Interviewer: A phenylalanine on one of the target's strands marks this site, with side chains from the binder's first and second helices gathered around it. The target is a DUF3284 domain-containing protein from Lactobacillales, and the binder is a three-helix minibinder of 63 residues.

The target sequence is: MKVEKKLNTSAENFYDKMMDSVIFDVRKATGKSITRKQLKNLTYVKQFSKNSSAKIVIEELVENRIYQFKTSTSRNEFVVRYEITPIDENKCQVIYNENMKSFGFMQQMNDMLLGIMLGFFRKRQFGKMLENMASAN

The starting binder is: MTEPEKALALARSLAITRIFHFLHVNPLSDKNLRKAINAVETLDSPEEVFEAVFDVFDESLNQ

Structure prediction before any mutation:
């Protein structure tokens, strides 16, 4: 799934706010305060209950341009890529791309469940998510 | 497992990964996070699970 949005914020500001959110997420999950330099190839686990956990792998960072990460369980993984293109000093375009795959016998169900998820995923909700990321401190 | 049971198990797993994807780059309040996780763990169909989780995201984005 691919969605793109033009935002009233610079590429630098969008990337900075995204990295701040990532660092906050790592601290909340692990108790460790880390720097941006420590994010490359970082792997950590989030757990809320015995049955509700996932692993996060930070795969690619290109300053102000690219962020890619993966969230996985034993049954599936979900890869997200942000591509940020400056329009001018006060605006950028963000391309959000997500891919999901399922493991084992669940691969055959993947297209059906993607169709259900996309039926509830709304372009408005996603656009608002990107705008909220652009405006976060 | 029956086909409906397999579909529900995968839907719950996909919903968990989606929640943690959202949290990775957007805050959720502790209340909304618990609401989303509870929906994943208790609802009986893929459609109910996805709808409840997306409603939590929408609620969070409007606050």

Designer: That phenylalanine is target F48. Every structure and outcome here is computed, and none has been confirmed by experiment. Each round edits the parent, meaning the best binder so far.

Interviewer: Binder S13, in helix 1, hydrogen bonds to target T73 and N76 and rests against R75. Does S13M hurt binding?

Designer: Yes, it is predicted to hurt, so the parent stays. The variant has no reliable modelled placement. Methionine lacks serine's hydroxyl and is probably too long for this polar spot.

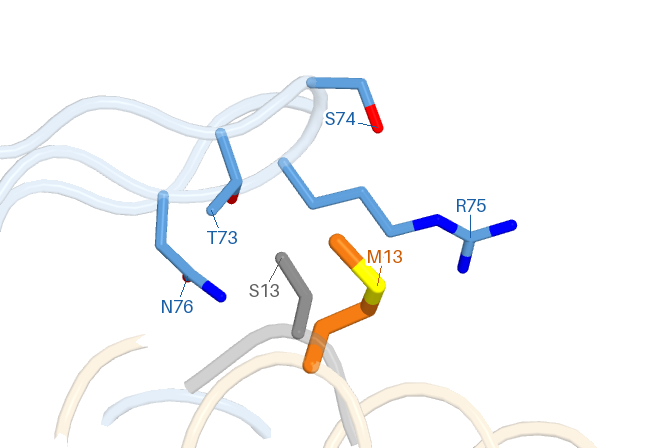
S13M is shown near target T73, R75 and N76, with the old side chain gray, the new one orange and target residues blue. Here and below, any dashes link polar atoms that lie close in one sampled model; the text follows the consensus of the predictions, so the two can differ.

Interviewer: Binder E51, in helix 3, lies against target F120. Does the E51K variant hold on as well as before?

Designer: Yes, just as well in the prediction, and E51 stays. Lysine also touches target F120, which suggests that this contact depends little on charge.

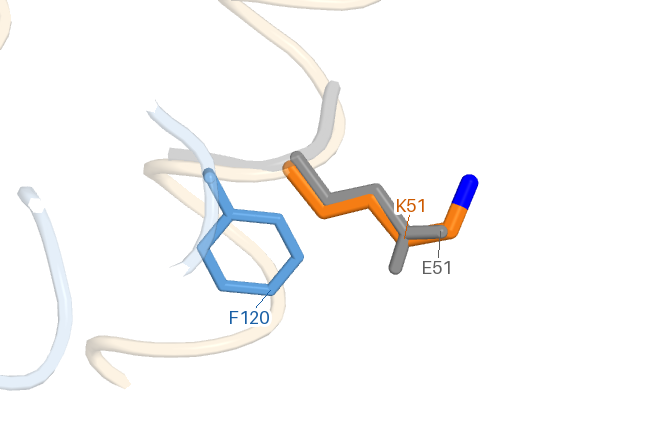
E51K is shown beside target F120.

Interviewer: Binder T17 touches target T71 and F78 and hydrogen bonds to N76. Binder F20 meets target K46, F48, S53 and A54, while binder F57 grazes target Q125. Is binding diminished in T17Y+F20L+F57S?

Designer: Yes, predicted binding is greatly diminished, and the edits are dropped. No dependable complex emerges. Tyrosine may crowd the space threonine occupies, but no single edit can take the blame.

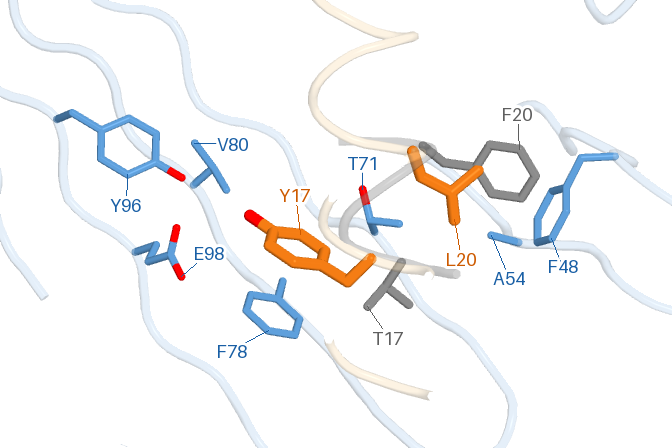
T17Y+F20L is shown with target F48, A54, T71 and F78.

Interviewer: Binder I16, in helix 1, touches target S52. Could I16N boost binding?

Designer: No, predicted binding stays level, so I16 remains. Asparagine hydrogen bonds to target S52, while binder E41 loses its bond to that serine. The exchange may simply cancel out.

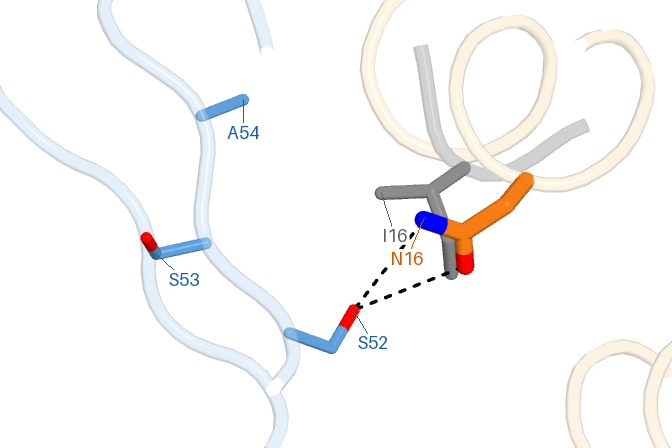
I16N is shown beside target S52, S53 and A54.

Interviewer: Binder H24, late in helix 1, sits against target V22, Y67 and F69 and hydrogen bonds to D25, Y44 and Y67. Rate H24Y as positive, negative or null for affinity.

Designer: Null, most likely, by the prediction, and H24 stays. Tyrosine keeps the bonds to target Y44 and Y67, loses the one to D25 and adds a backbone bond to target S21. Either polar ring seems to suit this pocket.

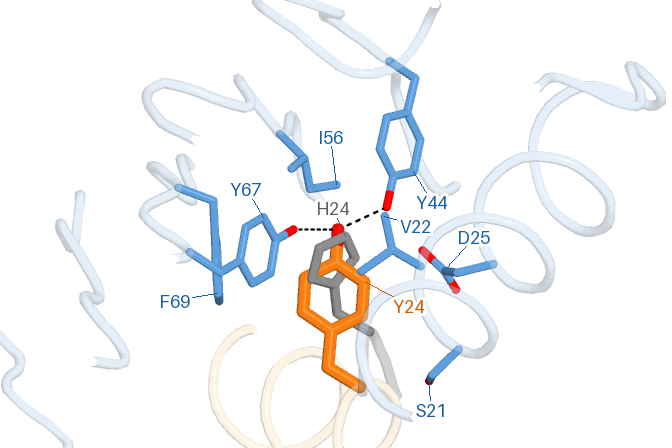
H24Y is shown among target S21, D25, Y44, Y67 and F69.

Interviewer: Binder K6 touches target F105, binder H24 fills that pocket, and binder F57 skims target Q125. Does K6M+H24V+F57L leave binding unchanged?

Designer: No, computed binding falls sharply, and the parent stands. The variant cannot be placed with confidence. Valine cannot make histidine's side-chain hydrogen bonds, a plausible cause, though the other edits may contribute.

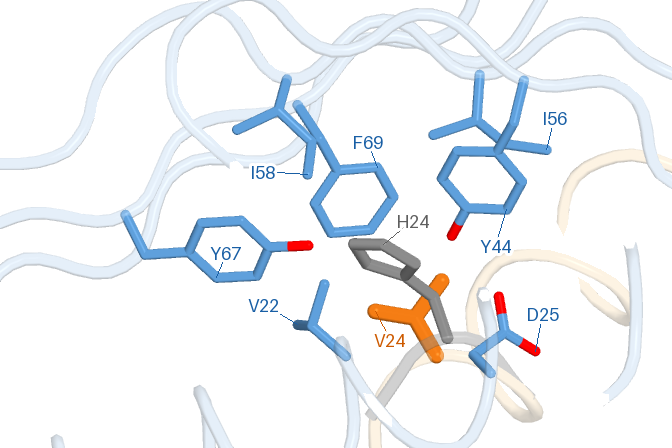
H24V is shown among target V22, D25, Y44, Y67 and F69.

Interviewer: Binder D58, in helix 3, only brushes target Q125. Does D58V hurt binding?

Designer: Yes, it hurts predicted binding, so D58 stays. The binder's position becomes uncertain, which so faint a contact doesn't explain. Valine branches right beside the backbone and may sit poorly in the helix.

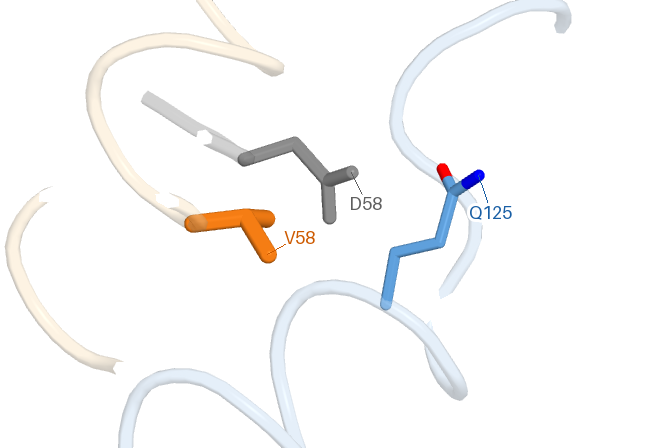
D58V is shown beside target Q125.

Interviewer: Back in helix 1, binder F20 lies across target K46, F48, S53 and A54. Does the F20A variant still hold on as well?

Designer: Yes, and far better in the prediction, so it becomes the parent. Alanine touches target F48 and T71. Binder I16 and I19 now reach target F48 too, and I16 also meets target T73. The large ring probably keeps the helix from settling against the strands, and a methyl group lets its neighbours close in.

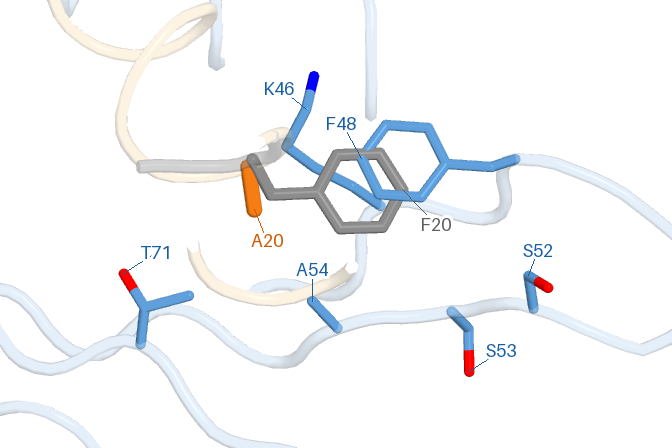
F20A is shown with target K46, F48, S53, A54 and T71.

Interviewer: In this parent, binder I19 touches target F48, binder F57 rests on target Q125, and binder D58 forms a salt bridge with target K128. Is binding diminished in I19V+F57Y+D58W?

Designer: Yes, modelled binding is diminished, and none is kept. Valine still touches target F48, tyrosine finds no lasting contact, and tryptophan lies against target Q125 and K128. Losing the salt bridge may matter, but this round doesn't isolate it.

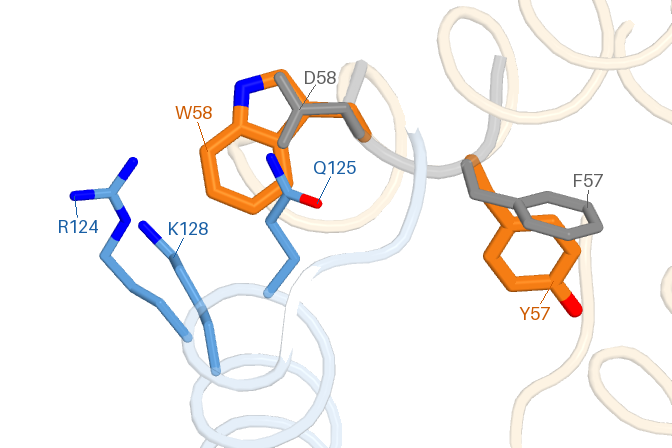
F57Y+D58W is shown near target R124, Q125 and K128.

Interviewer: Binder F54, in helix 3, touches target M117 and Q125, with a backbone hydrogen bond to the latter. Could F54Y boost binding?

Designer: No, binding is expected to stay level, and F54 remains. Tyrosine keeps those contacts and adds target F120 and F121. The ring common to both residues probably does the useful work.

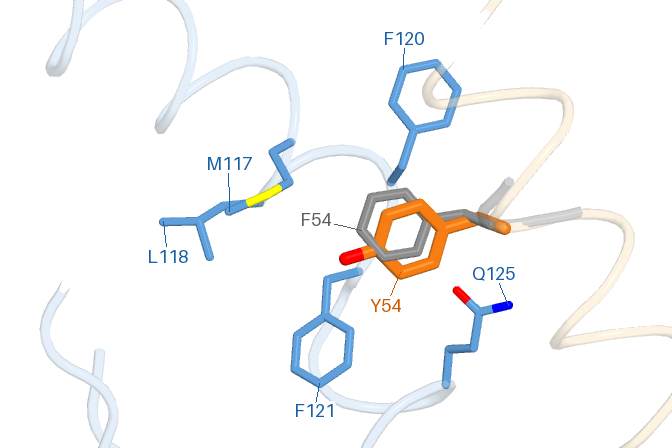
F54Y is shown with target M117, F120, F121 and Q125.

Interviewer: Binder H21, in helix 1, now sits among target F69, V80, Y96 and F126, hydrogen bonding to Y82 and Y96. Is H21A positive, negative or null for affinity?

Designer: Positive, most likely, as computed, and it joins F20A in the parent. Alanine touches target F69 and F78. Binder H24 gains packing against target Y44 and I58, and binder D55 pairs with target R124. Burying a polar ring in this largely hydrophobic patch may cost more than its hydrogen bonds repay.

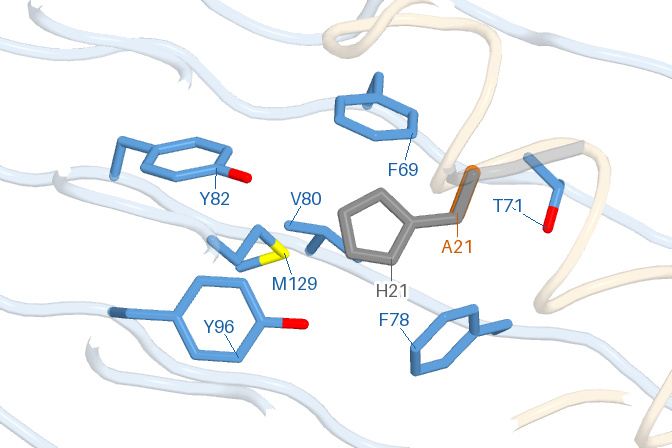
H21A is shown among target F69, F78, V80, Y82 and Y96.

Interviewer: Binder F57 still rests on target Q125. Does F57T leave binding unchanged?

Designer: Yes, predicted binding is essentially unchanged, so F57 stays. Threonine hydrogen bonds to target Q125, suggesting that this parent has no particular need for a ring there.

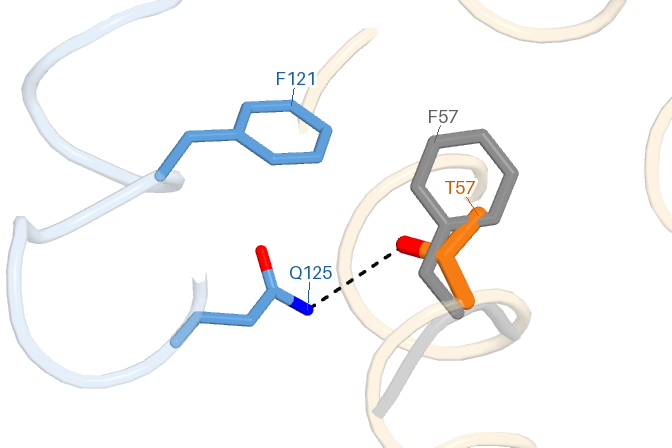
F57T is shown near target F121 and Q125.

Interviewer: Binder S13 still bonds to target T73 and N76 and touches R75. Does S13E hurt binding?

Designer: Yes, it is predicted to hurt, and serine is retained. Glutamate also bonds to target T73 and N76, but it loses the R75 contact, and binder T17 loses its bond to target N76. Since methionine also does worse, length is the likely problem.

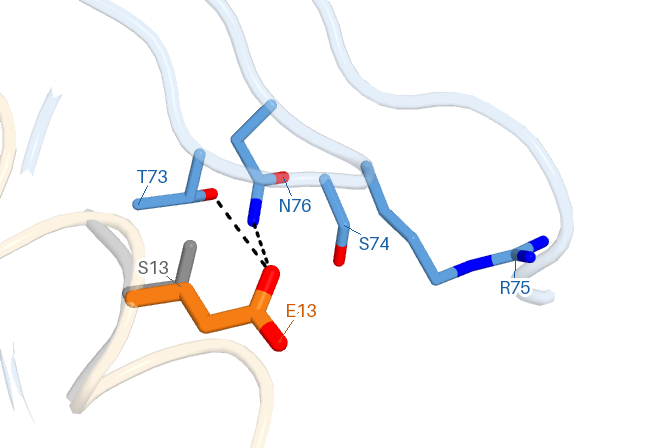
S13E is shown beside target T73, R75 and N76.

Interviewer: Binder A21 touches target F69 and F78. Does the A21V variant hold on as well as before?

Designer: No, it is modelled to hold on less well, so the parent stands. Valine adds target T71 and V80, while binder T17 shifts from target T71 to T73. Branching beside the backbone may nudge the helix out of its preferred seat.

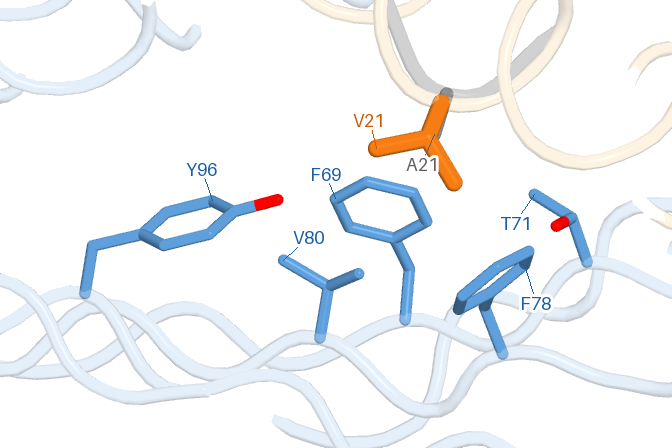
A21V is shown among target F69, T71, F78 and V80.

Interviewer: Binder L14 touches target N76, M100, L113 and M117, and binder A21 meets target F69 and F78. In helix 3, binder F50 covers target L113, I116, M117 and F120. Is binding diminished in L14I+A21M+F50L?

Designer: No, predicted binding is enhanced, and all three edits enter the parent. Isoleucine trades target L113 for F78, methionine lies against target T71, F78 and V80, and leucine keeps target I116 and M117. Flexible, unbranched methionine may fill the hydrophobic patch more comfortably than valine or histidine, but the gain belongs to the set.

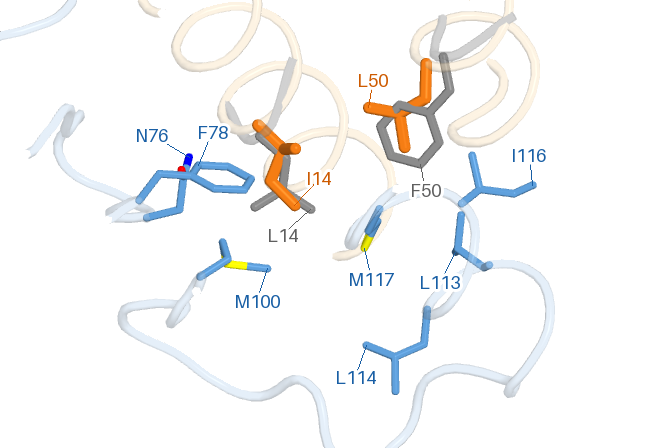
L14I+F50L is shown with target N76, F78, M100, L113, I116 and M117.

Interviewer: Binder D55, in helix 3, now forms a salt bridge with target R122. Could D55Q boost binding?

Designer: No, computed binding stays level, and D55 remains. Glutamine has no steady partner, while binder D30 gains a salt bridge with target K28. The lost bridge may be worth little, or the new one may offset it.

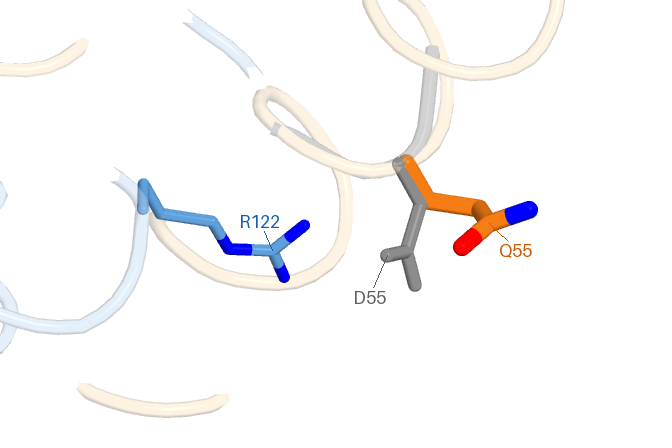
D55Q is shown beside target R122.

Interviewer: Binder M21 lies against target T71, F78 and V80. Rate M21I as positive, negative or null for affinity.

Designer: Negative, most likely, in the prediction, so methionine stays. Isoleucine touches target F69, F78 and V80. Further along the helix, binder L10 loses target R75 and M117, and binder S13 loses its backbone bond to target N76. As with valine, branching near the backbone seems to disturb how helix 1 sits.

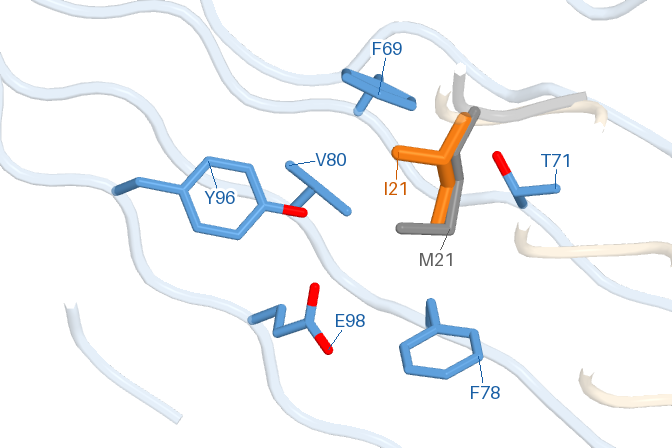
M21I is shown among target F69, T71, F78 and V80.

Interviewer: Which design comes out best overall?

Designer: The one carrying L14I+F20A+A21M+F50L, where position 21 passes from histidine through alanine to methionine. It is predicted to bind far better than the start, with a confidently modelled interface.

Its sequence is: MTEPEKALALARSIAITRIAMFLHVNPLSDKNLRKAINAVETLDSPEEVLEAVFDVFDESLNQ

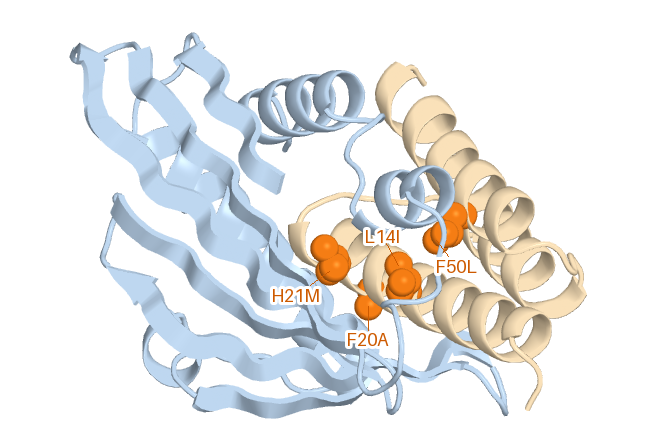
The whole final complex is shown with the target pale blue, the binder pale orange and side chains that differ from the start as orange spheres.

Interviewer: What does this target want from a binder?

Designer: The predictions favor helix 1 lying close against the target's strands. That means a small residue at binder position 20, with binder I16, I19, L23, L33 and I37 surrounding target F48. At binder position 21, facing target F78, they favor a nonpolar, unbranched side chain: alanine, or methionine in company with I14 and L50.

They also favor well-fitted polar anchors. Binder S13 and T17 are short residues that hydrogen bond to target N76, and at binder position 24 either histidine or tyrosine bonds to target Y44 and Y67. On helix 3, binder L50 and F54 supply hydrophobic packing, while positions 51, 55 and 57 each tolerate a polar replacement.

The predictions argue against long side chains at binder position 13, a bulky ring at 20, histidine, valine or isoleucine at 21, and valine at 58. Tyrosine at 17, valine at 24 and tryptophan at 58 are suspect, though each appears only alongside other edits. Extra contacts alone do not ensure better predicted binding, so judge a side chain also by how well it lets its neighbours sit.